Designing a minibinder against S-adenosylmethionine decarboxylase proenzyme

The target is a bacterial S-adenosylmethionine decarboxylase proenzyme, the precursor of an enzyme of polyamine synthesis.

Target sequence: MAEDVQHKHLIVRAEVSEPPKDKLDTKIWMMELIENIGMKLLKGPYAEYVTKEGNKGVTCVAIIETSHLAMHVWDEVDPALLQLDVYTCGPLDPQLVFSAMQVWKPVKIEWKFLDREYNLKQLDANPFPSPGGP

The binder is a helical miniprotein of 81 residues.

Starting design: QDDSEEDLEELVEEMEARIEELLRAARDKALRRRALRAFLRAKRRFAREAKKKAGEKGRIRSLFRYMRLLRRIMIFLRRSQ

Predicted starting complex, target first:
Amino acid sequence: MAEDVQHKHLIVRAEVSEPPKDKLDTKIWMMELIENIGMKLLKGPYAEYVTKEGNKGVTCVAIIETSHLAMHVWDEVDPALLQLDVYTCGPLDPQLVFSAMQVWKPVKIEWKFLDREYNLKQLDANPFPSPGGP
Amino acid sequence: QDDSEEDLEELVEEMEARIEELLRAARDKALRRRALRAFLRAKRRFAREAKKKAGEKGRIRSLFRYMRLLRRIMIFLRRSQ
């Protein structure tokens, strides 16, 4: 029998004091996260650093087996703004994502965890964001 | 042929080039020599694993192991700058 496909989406807004800036470092980080959450890479990761003033920061995206990861950083402010999407077609443990983010020294993490199969159901969220943690 | 294997190969090649650049820039002679030895060991290990008969999953696992070794070398070299 085929295993059931899931539709899990973790949406993260973080403020980080040591953001990624180097494209290669960011691609390595995303590759390791994909492996750690148990997903298979299909394409990428691809990274670019946007140099337009007011919008500077690294962007990194990857295609995984029937889903994606995307990360965008705005590093002209301190703490830097980091936006992260982790969408998987299987089970996802949000704590693995938060653990991977600790290298950037987050001072605030806001997140929502959705089951997108039907009705965009919210499974969990942080109702009162706290410094450095979910 | 799996595109993700090619993409991972390109990533590790980019890491190799960065390590070569960091080695050229390193000012501490002893630390540079340690990093160079680690780099050559990682390359030899990866070459040995590439000679084994392995499926797609085995090749990707070898690339990930190599990537992790290269990452540690990059971190080490950056501390010495």

The site on the target comprises helical residues L24, D25, K27, I28, M31, E32, I34 and E35, loop residues D22 and K40 to G44, and strand residue Y46. The binder faces it with its first and third helices. All structures and binding effects here are computed, and none has been checked by experiment. Each variant is made from the best design so far, called the baseline, and compared with it. Swaps always refer to binder residues.

1. What does L31V do in helix 2? Prediction: It is tolerated, with no clear change, and the baseline stays. Neither side chain makes steady contact with the target. Binder D7 loses its salt bridge to target K43, at no evident cost.

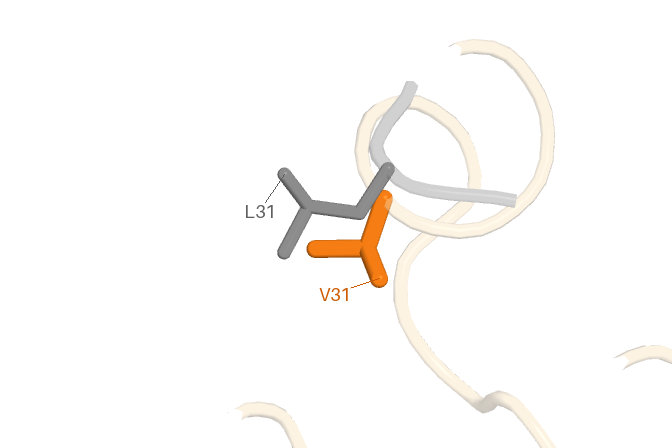
L31V, with no target residue close enough to draw; close-ups show the old side chain in gray, the new in orange and target residues in blue. In every panel, a dashed line is a polar contact in that particular model; the text counts only contacts that most of the models share.

2. How does R18Y in helix 1 fare? Prediction: The variant is expected to be a weaker binder and is dropped. Arginine forms a salt bridge with target D22 and rests against L24. Tyrosine has no charge to offer D22, which may be why the variant has no reliable pose.

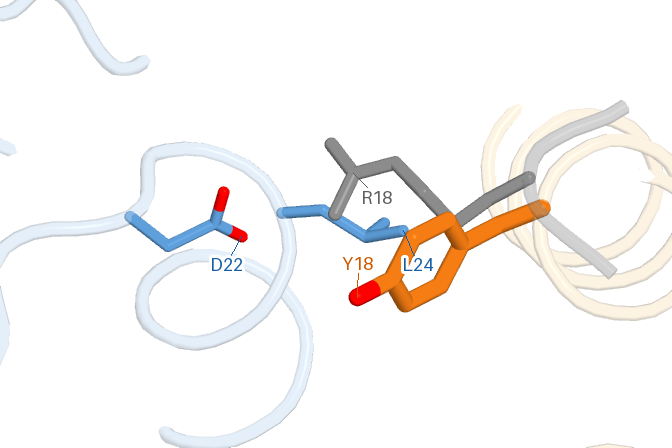
R18Y beside target D22 and L24.

3. What follows from L11F in helix 1 with R78L in helix 3? Prediction: The pair is very damaging and is discarded. Binder L11 lies against target K27 and M31, while R78 pairs with target D25. The variant cannot be placed with confidence, and either the added bulk or the lost charge could be responsible.

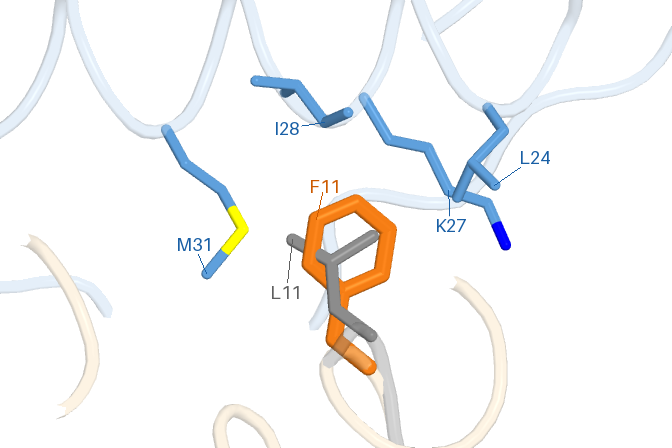
L11F among target L24, K27, I28 and M31.

4. What happens when L11M accompanies R18W? Prediction: The effect is strongly negative, so the baseline stands. No dependable complex emerges. Methionine keeps position 11 hydrophobic and tryptophan cannot form a salt bridge with target D22, but their effects cannot be separated.

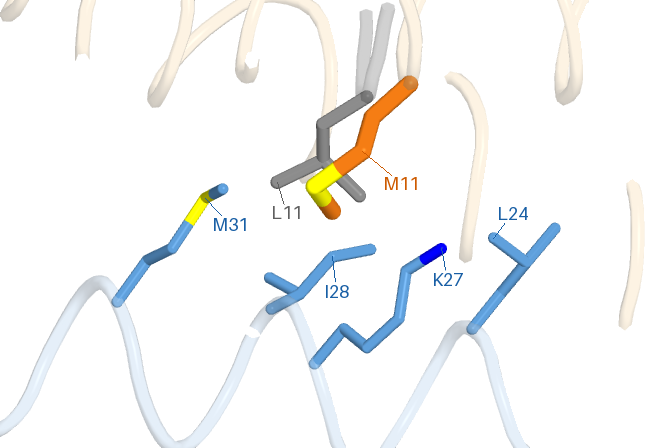
L11M with target L24, K27, I28 and M31.

5. What is the effect of R32K in helix 2? Prediction: It is advantageous, and this variant becomes the baseline. Neither residue touches the target steadily, and binder L8 loses its packing against target M31. The contacts do not explain the gain.

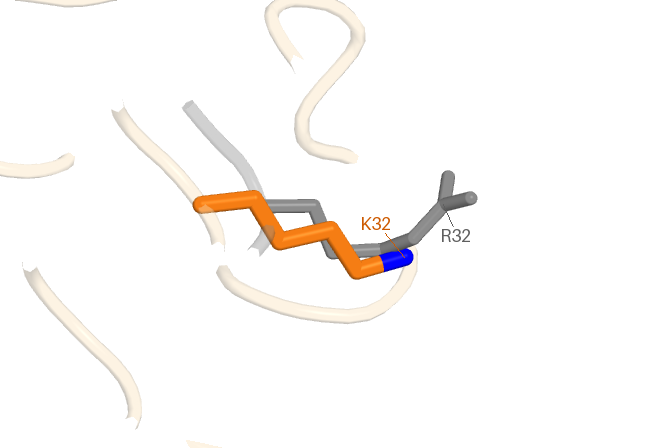
R32K, with no target residue near enough to show.

6. How does helix 1 respond to E14W? Prediction: A much weaker binder is expected, and the swap is rejected. Glutamate sits against target L24 and forms a salt bridge with K27. With tryptophan the pose is uncertain, plausibly because a large neutral ring replaces the lysine's charge partner.

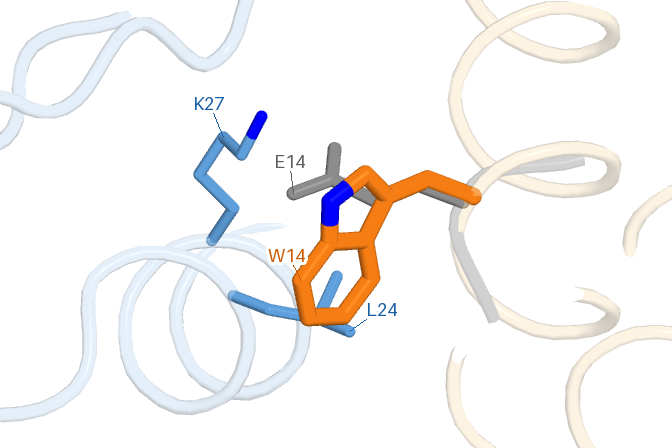
E14W near target L24 and K27, with the variant laid onto the earlier design's pose.

7. What does S4I do near the start of helix 1? Prediction: It is very damaging and is not kept. Serine nestles against L41 and L42 in the target's loop, whereas isoleucine retains only L41. A branched side chain may hold the helix away from the loop, despite being more hydrophobic.

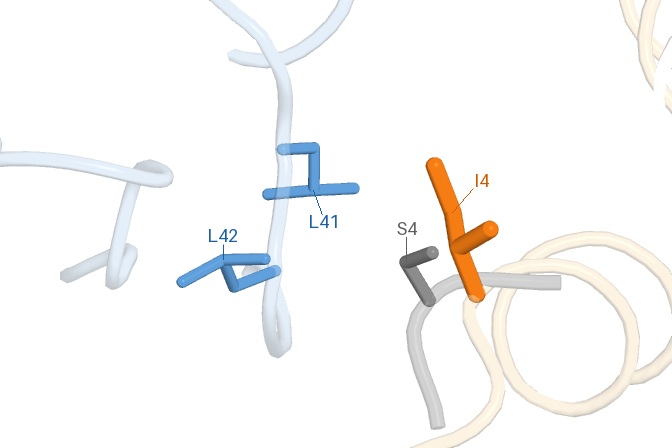
S4I beside target L41 and L42.

8. What comes of M74E in helix 3? Prediction: The effect is negative, leaving the baseline unchanged. Methionine covers target L24 and I28. Glutamate gives up that packing and brings a negative charge close to target D25, probably causing repulsion. Binder L8 gains contact with target M31 and L41, and binder R18 pairs with D25, but these do not compensate.

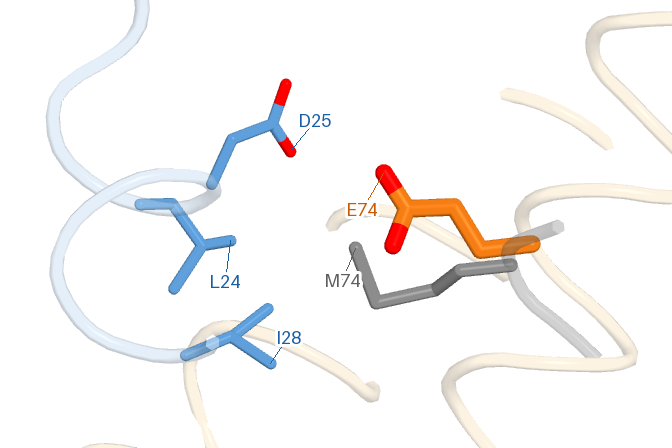
M74E with target L24, D25 and I28.

9. What does E14Y do? Prediction: It is highly damaging and is set aside. The glutamate's salt bridge with target K27 is again removed, and no trustworthy pose results. Both aromatic swaps suggest that this position needs its negative charge, its slimmer shape or both.

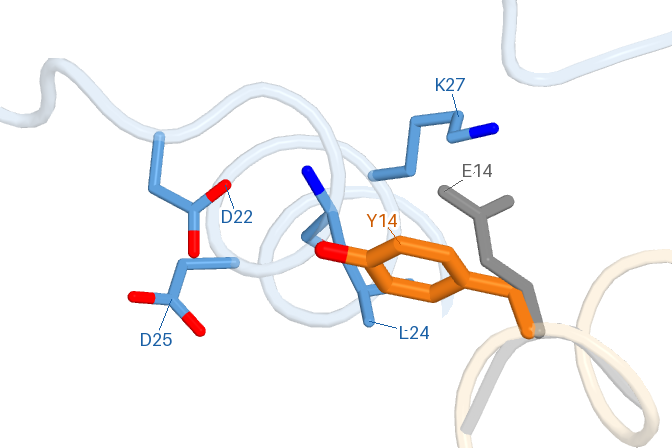
E14Y near target D22, L24, D25 and K27, superimposed on the earlier design's pose.

10. How does D3A in helix 1 compare? Prediction: Binding is essentially unchanged, and the swap is not carried forward. Aspartate leans on target K43 and pairs with its charge, while alanine only grazes L42. Binder S4 loses its packing on target L42, and binder L8 regains target M31. The salt bridge seems dispensable, perhaps because binder D7 can also serve K43.

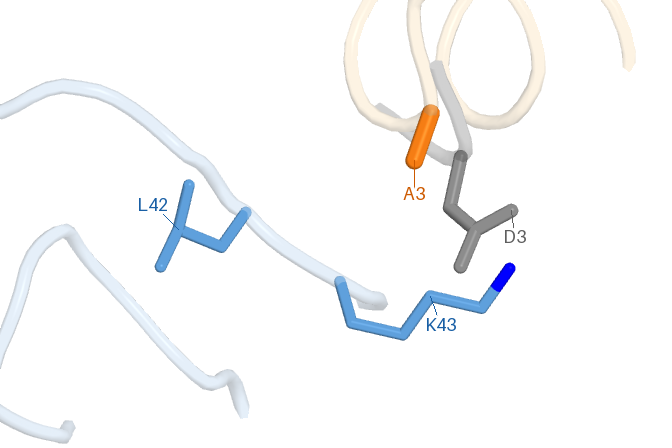
D3A beside target L42 and K43.

11. What results from L11A together with R68L in helix 3? Prediction: The variant is expected to be a far weaker binder and is dropped. Its placement on the target is unreliable. Alanine may leave a gap where leucine met target K27 and M31. Binder R68 only brushes target E32 and E35, but losing its charge could also contribute.

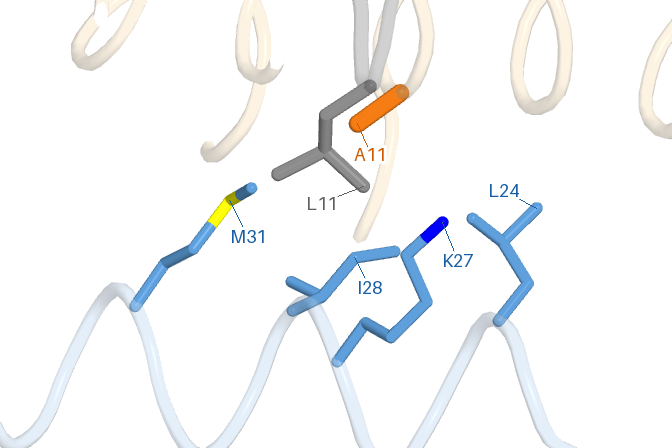
L11A among target L24, K27, I28 and M31.

12. What is the outcome of R18E? Prediction: The effect is strongly negative, and arginine stays. The swap puts an acid where the baseline has a salt bridge to target D22 and contact with L24. No convincing pose is found, consistent with repulsion from D22 and nearby D25.

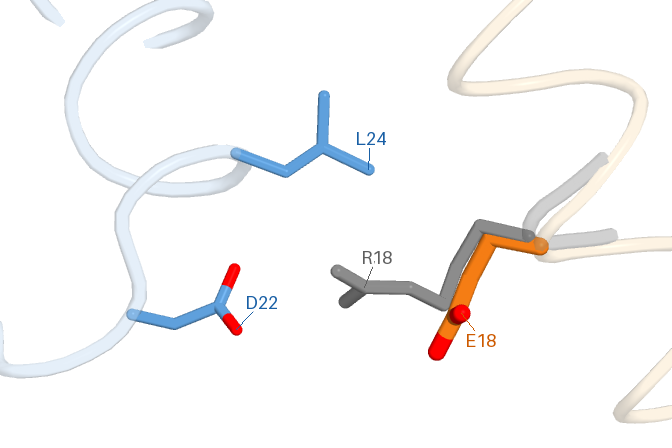
R18E with target D22 and L24.

13. What about R18K? Prediction: A weaker binder is expected, so the baseline holds. Lysine still lies against target L24 but misses the salt bridge with D22. Added packing of binder L8 on target M31 and binder L11 on target I28 does not offset this. Positive charge alone seems insufficient, and arginine's reach and broad hydrogen-bonding tip may matter.

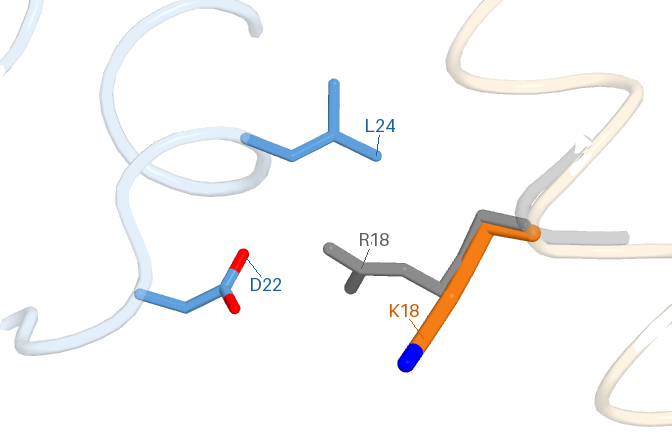
R18K next to target D22 and L24.

14. How does L8F in helix 1 perform? Prediction: This variant is expected to be a much stronger binder and becomes the baseline. Leucine scarcely reaches target M31, whereas phenylalanine packs against it. The larger ring probably fills spare room, and methionine's sulfur is a good partner for aromatics. Binder E56 also gains a salt bridge with target K40, and binder M67 gains contact with target I28.

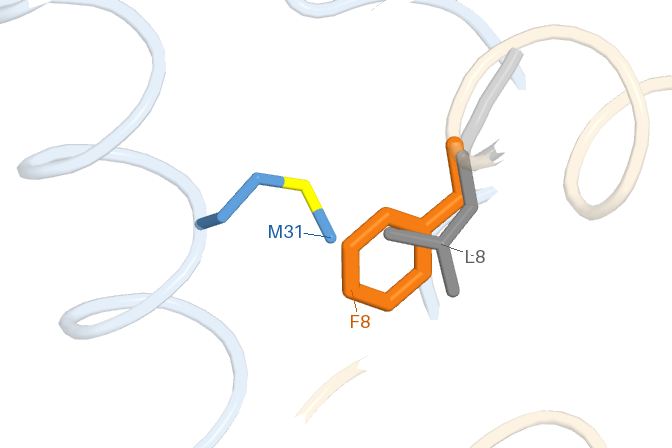
L8F beside target M31.

15. What do S4Q and L11F do together? Prediction: They are very damaging, and neither is kept. Serine touches target L41 and L42 and hydrogen bonds to the L41 backbone, but glutamine keeps only the L42 contact. Phenylalanine at 11 adds target L24, I28 and P45 to leucine's K27 and M31.

The surrounding contacts shift too. Binder F8 moves from target M31 to L41, binder D7 trades its hydrogen bond to the target G44 backbone for one to Y46, and binder M15 leaves target L24, while binder R18 gains a salt bridge with target D25. Either swap might be displacing helix 1, so a side chain that touches more need not improve the fit.

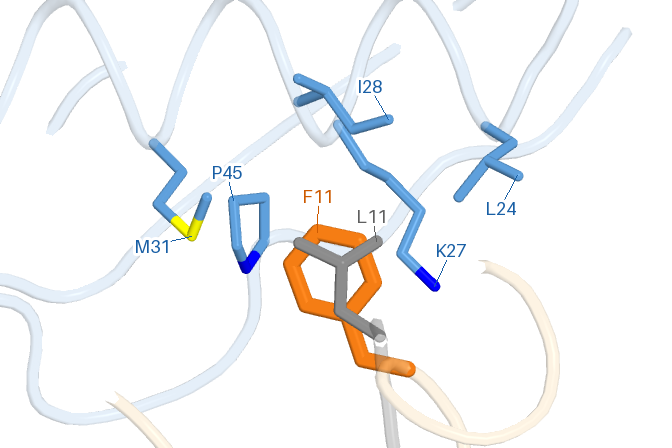
L11F with target L24, K27, I28, M31 and P45.

16. How does S4R fare alongside F64I in helix 3? Prediction: The effect is strongly negative, and the pair is rejected. The baseline has S4 against target L41 and L42 and F64 against target M31 and E35, but the variant has no well-defined pose. Arginine may crowd the loop, or isoleucine may cover the target helix less well than a ring.

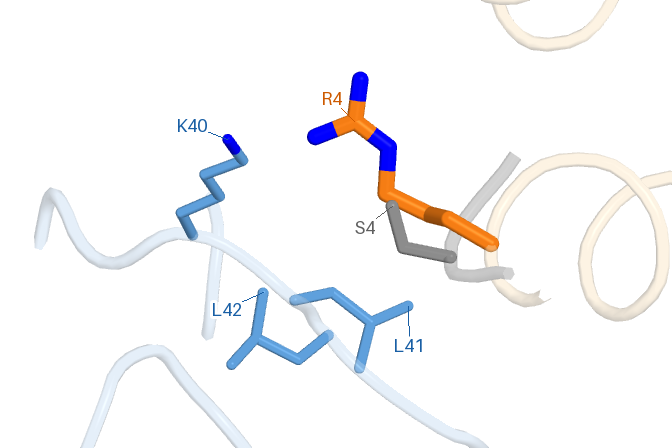
S4R near target K40, L41 and L42.

17. What happens with S4G and F64Y? Prediction: The pair is advantageous and forms the new baseline. Glycine gives up serine's packing and its hydrogen bond to target L41, and instead bonds backbone to backbone with L42, as serine did in the starting design. Tyrosine preserves the packing on target M31 and E35 and adds a hydrogen bond to the M31 backbone. Salt bridges also appear from binder D2 to target K40 and from binder R68 to target E35. A close approach to the loop and the new hydroxyl could both help, but neither swap is tested alone.

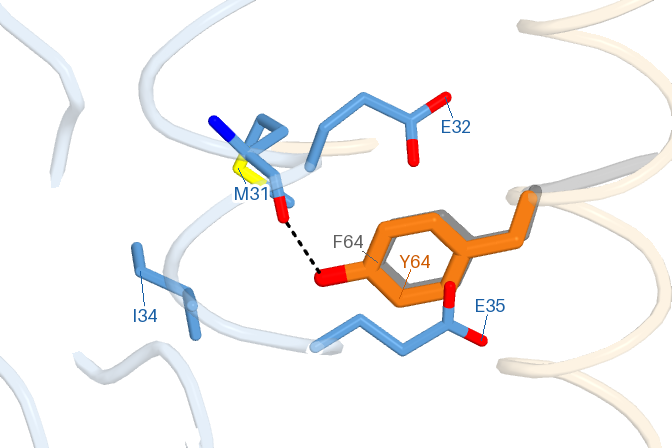
F64Y with target M31, E32, I34 and E35.

18. What does R68H do? Prediction: It is tolerated without clear gain, so arginine is retained. Arginine rests on target E32 and forms salt bridges with E32 and E35. Histidine keeps the E32 packing and hydrogen bonds to E35. Binder R71 takes up packing and a salt bridge with E32, which may compensate, although binder M67 loses contact with that residue.

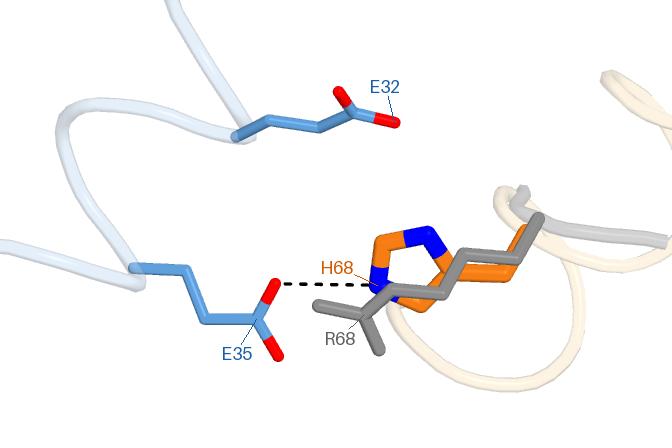
R68H beside target E32 and E35.

19. What is the effect of R18L? Prediction: A weaker binder is expected, and the swap is dropped. Leucine cannot form arginine's salt bridge with target D22 and makes only glancing contact with L24. Binder R71 also loses its packing on target I28. As with the other swaps here, losing the D22 pairing is a likely cause.

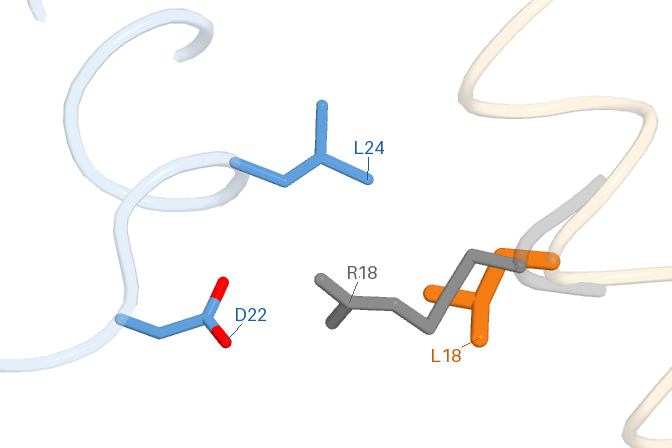
R18L with target D22 and L24.

The best design overall is variant 17, carrying S4G, L8F, R32K and F64Y. It is expected to be a much stronger binder than the starting design, and its interface is modeled with confidence.

Final design: QDDGEEDFEELVEEMEARIEELLRAARDKALKRRALRAFLRAKRRFAREAKKKAGEKGRIRSLYRYMRLLRRIMIFLRRSQ

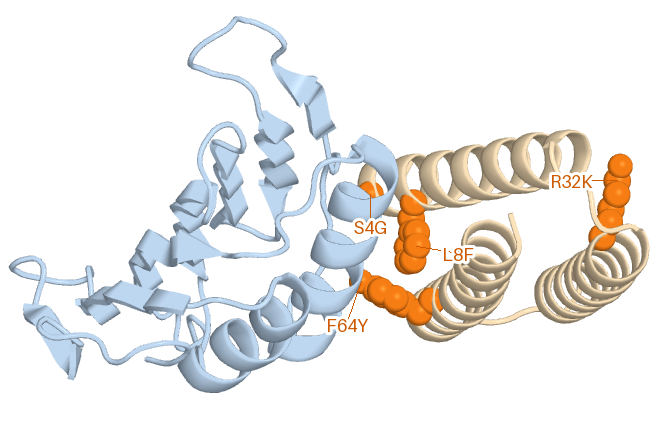
The final complex, with the target in pale blue, the binder in pale orange and side chains that differ from the start as orange spheres.

What does this target want from a binder? The predictions favor hydrophobic cover for target L24, I28 and M31, supplied by binder F8, L11, M15, Y64, M67 and M74. The clearest single gain comes from an aromatic ring at position 8, against target M31. Leucine at 11 is the prudent choice, although its replacements are only tested in pairs. Beside the target's L41 and L42, the predictions favor a very small residue at binder position 4, with glycine doing well in combination with tyrosine at 64.

Around this core, they favor matched charges, especially binder R18 for target D22 and binder E14 for target K27. Binder R78 meets target D25, and binder D2, D7 and E56 meet target K40 and K43, though these pairings are not tested by single swaps. Binder positions 3 and 68 appear more forgiving. The changes to avoid, on these predictions, are bulk at position 4, aromatics at 14, an acid at 74 near target D25, and replacing the arginine at 18, even with lysine.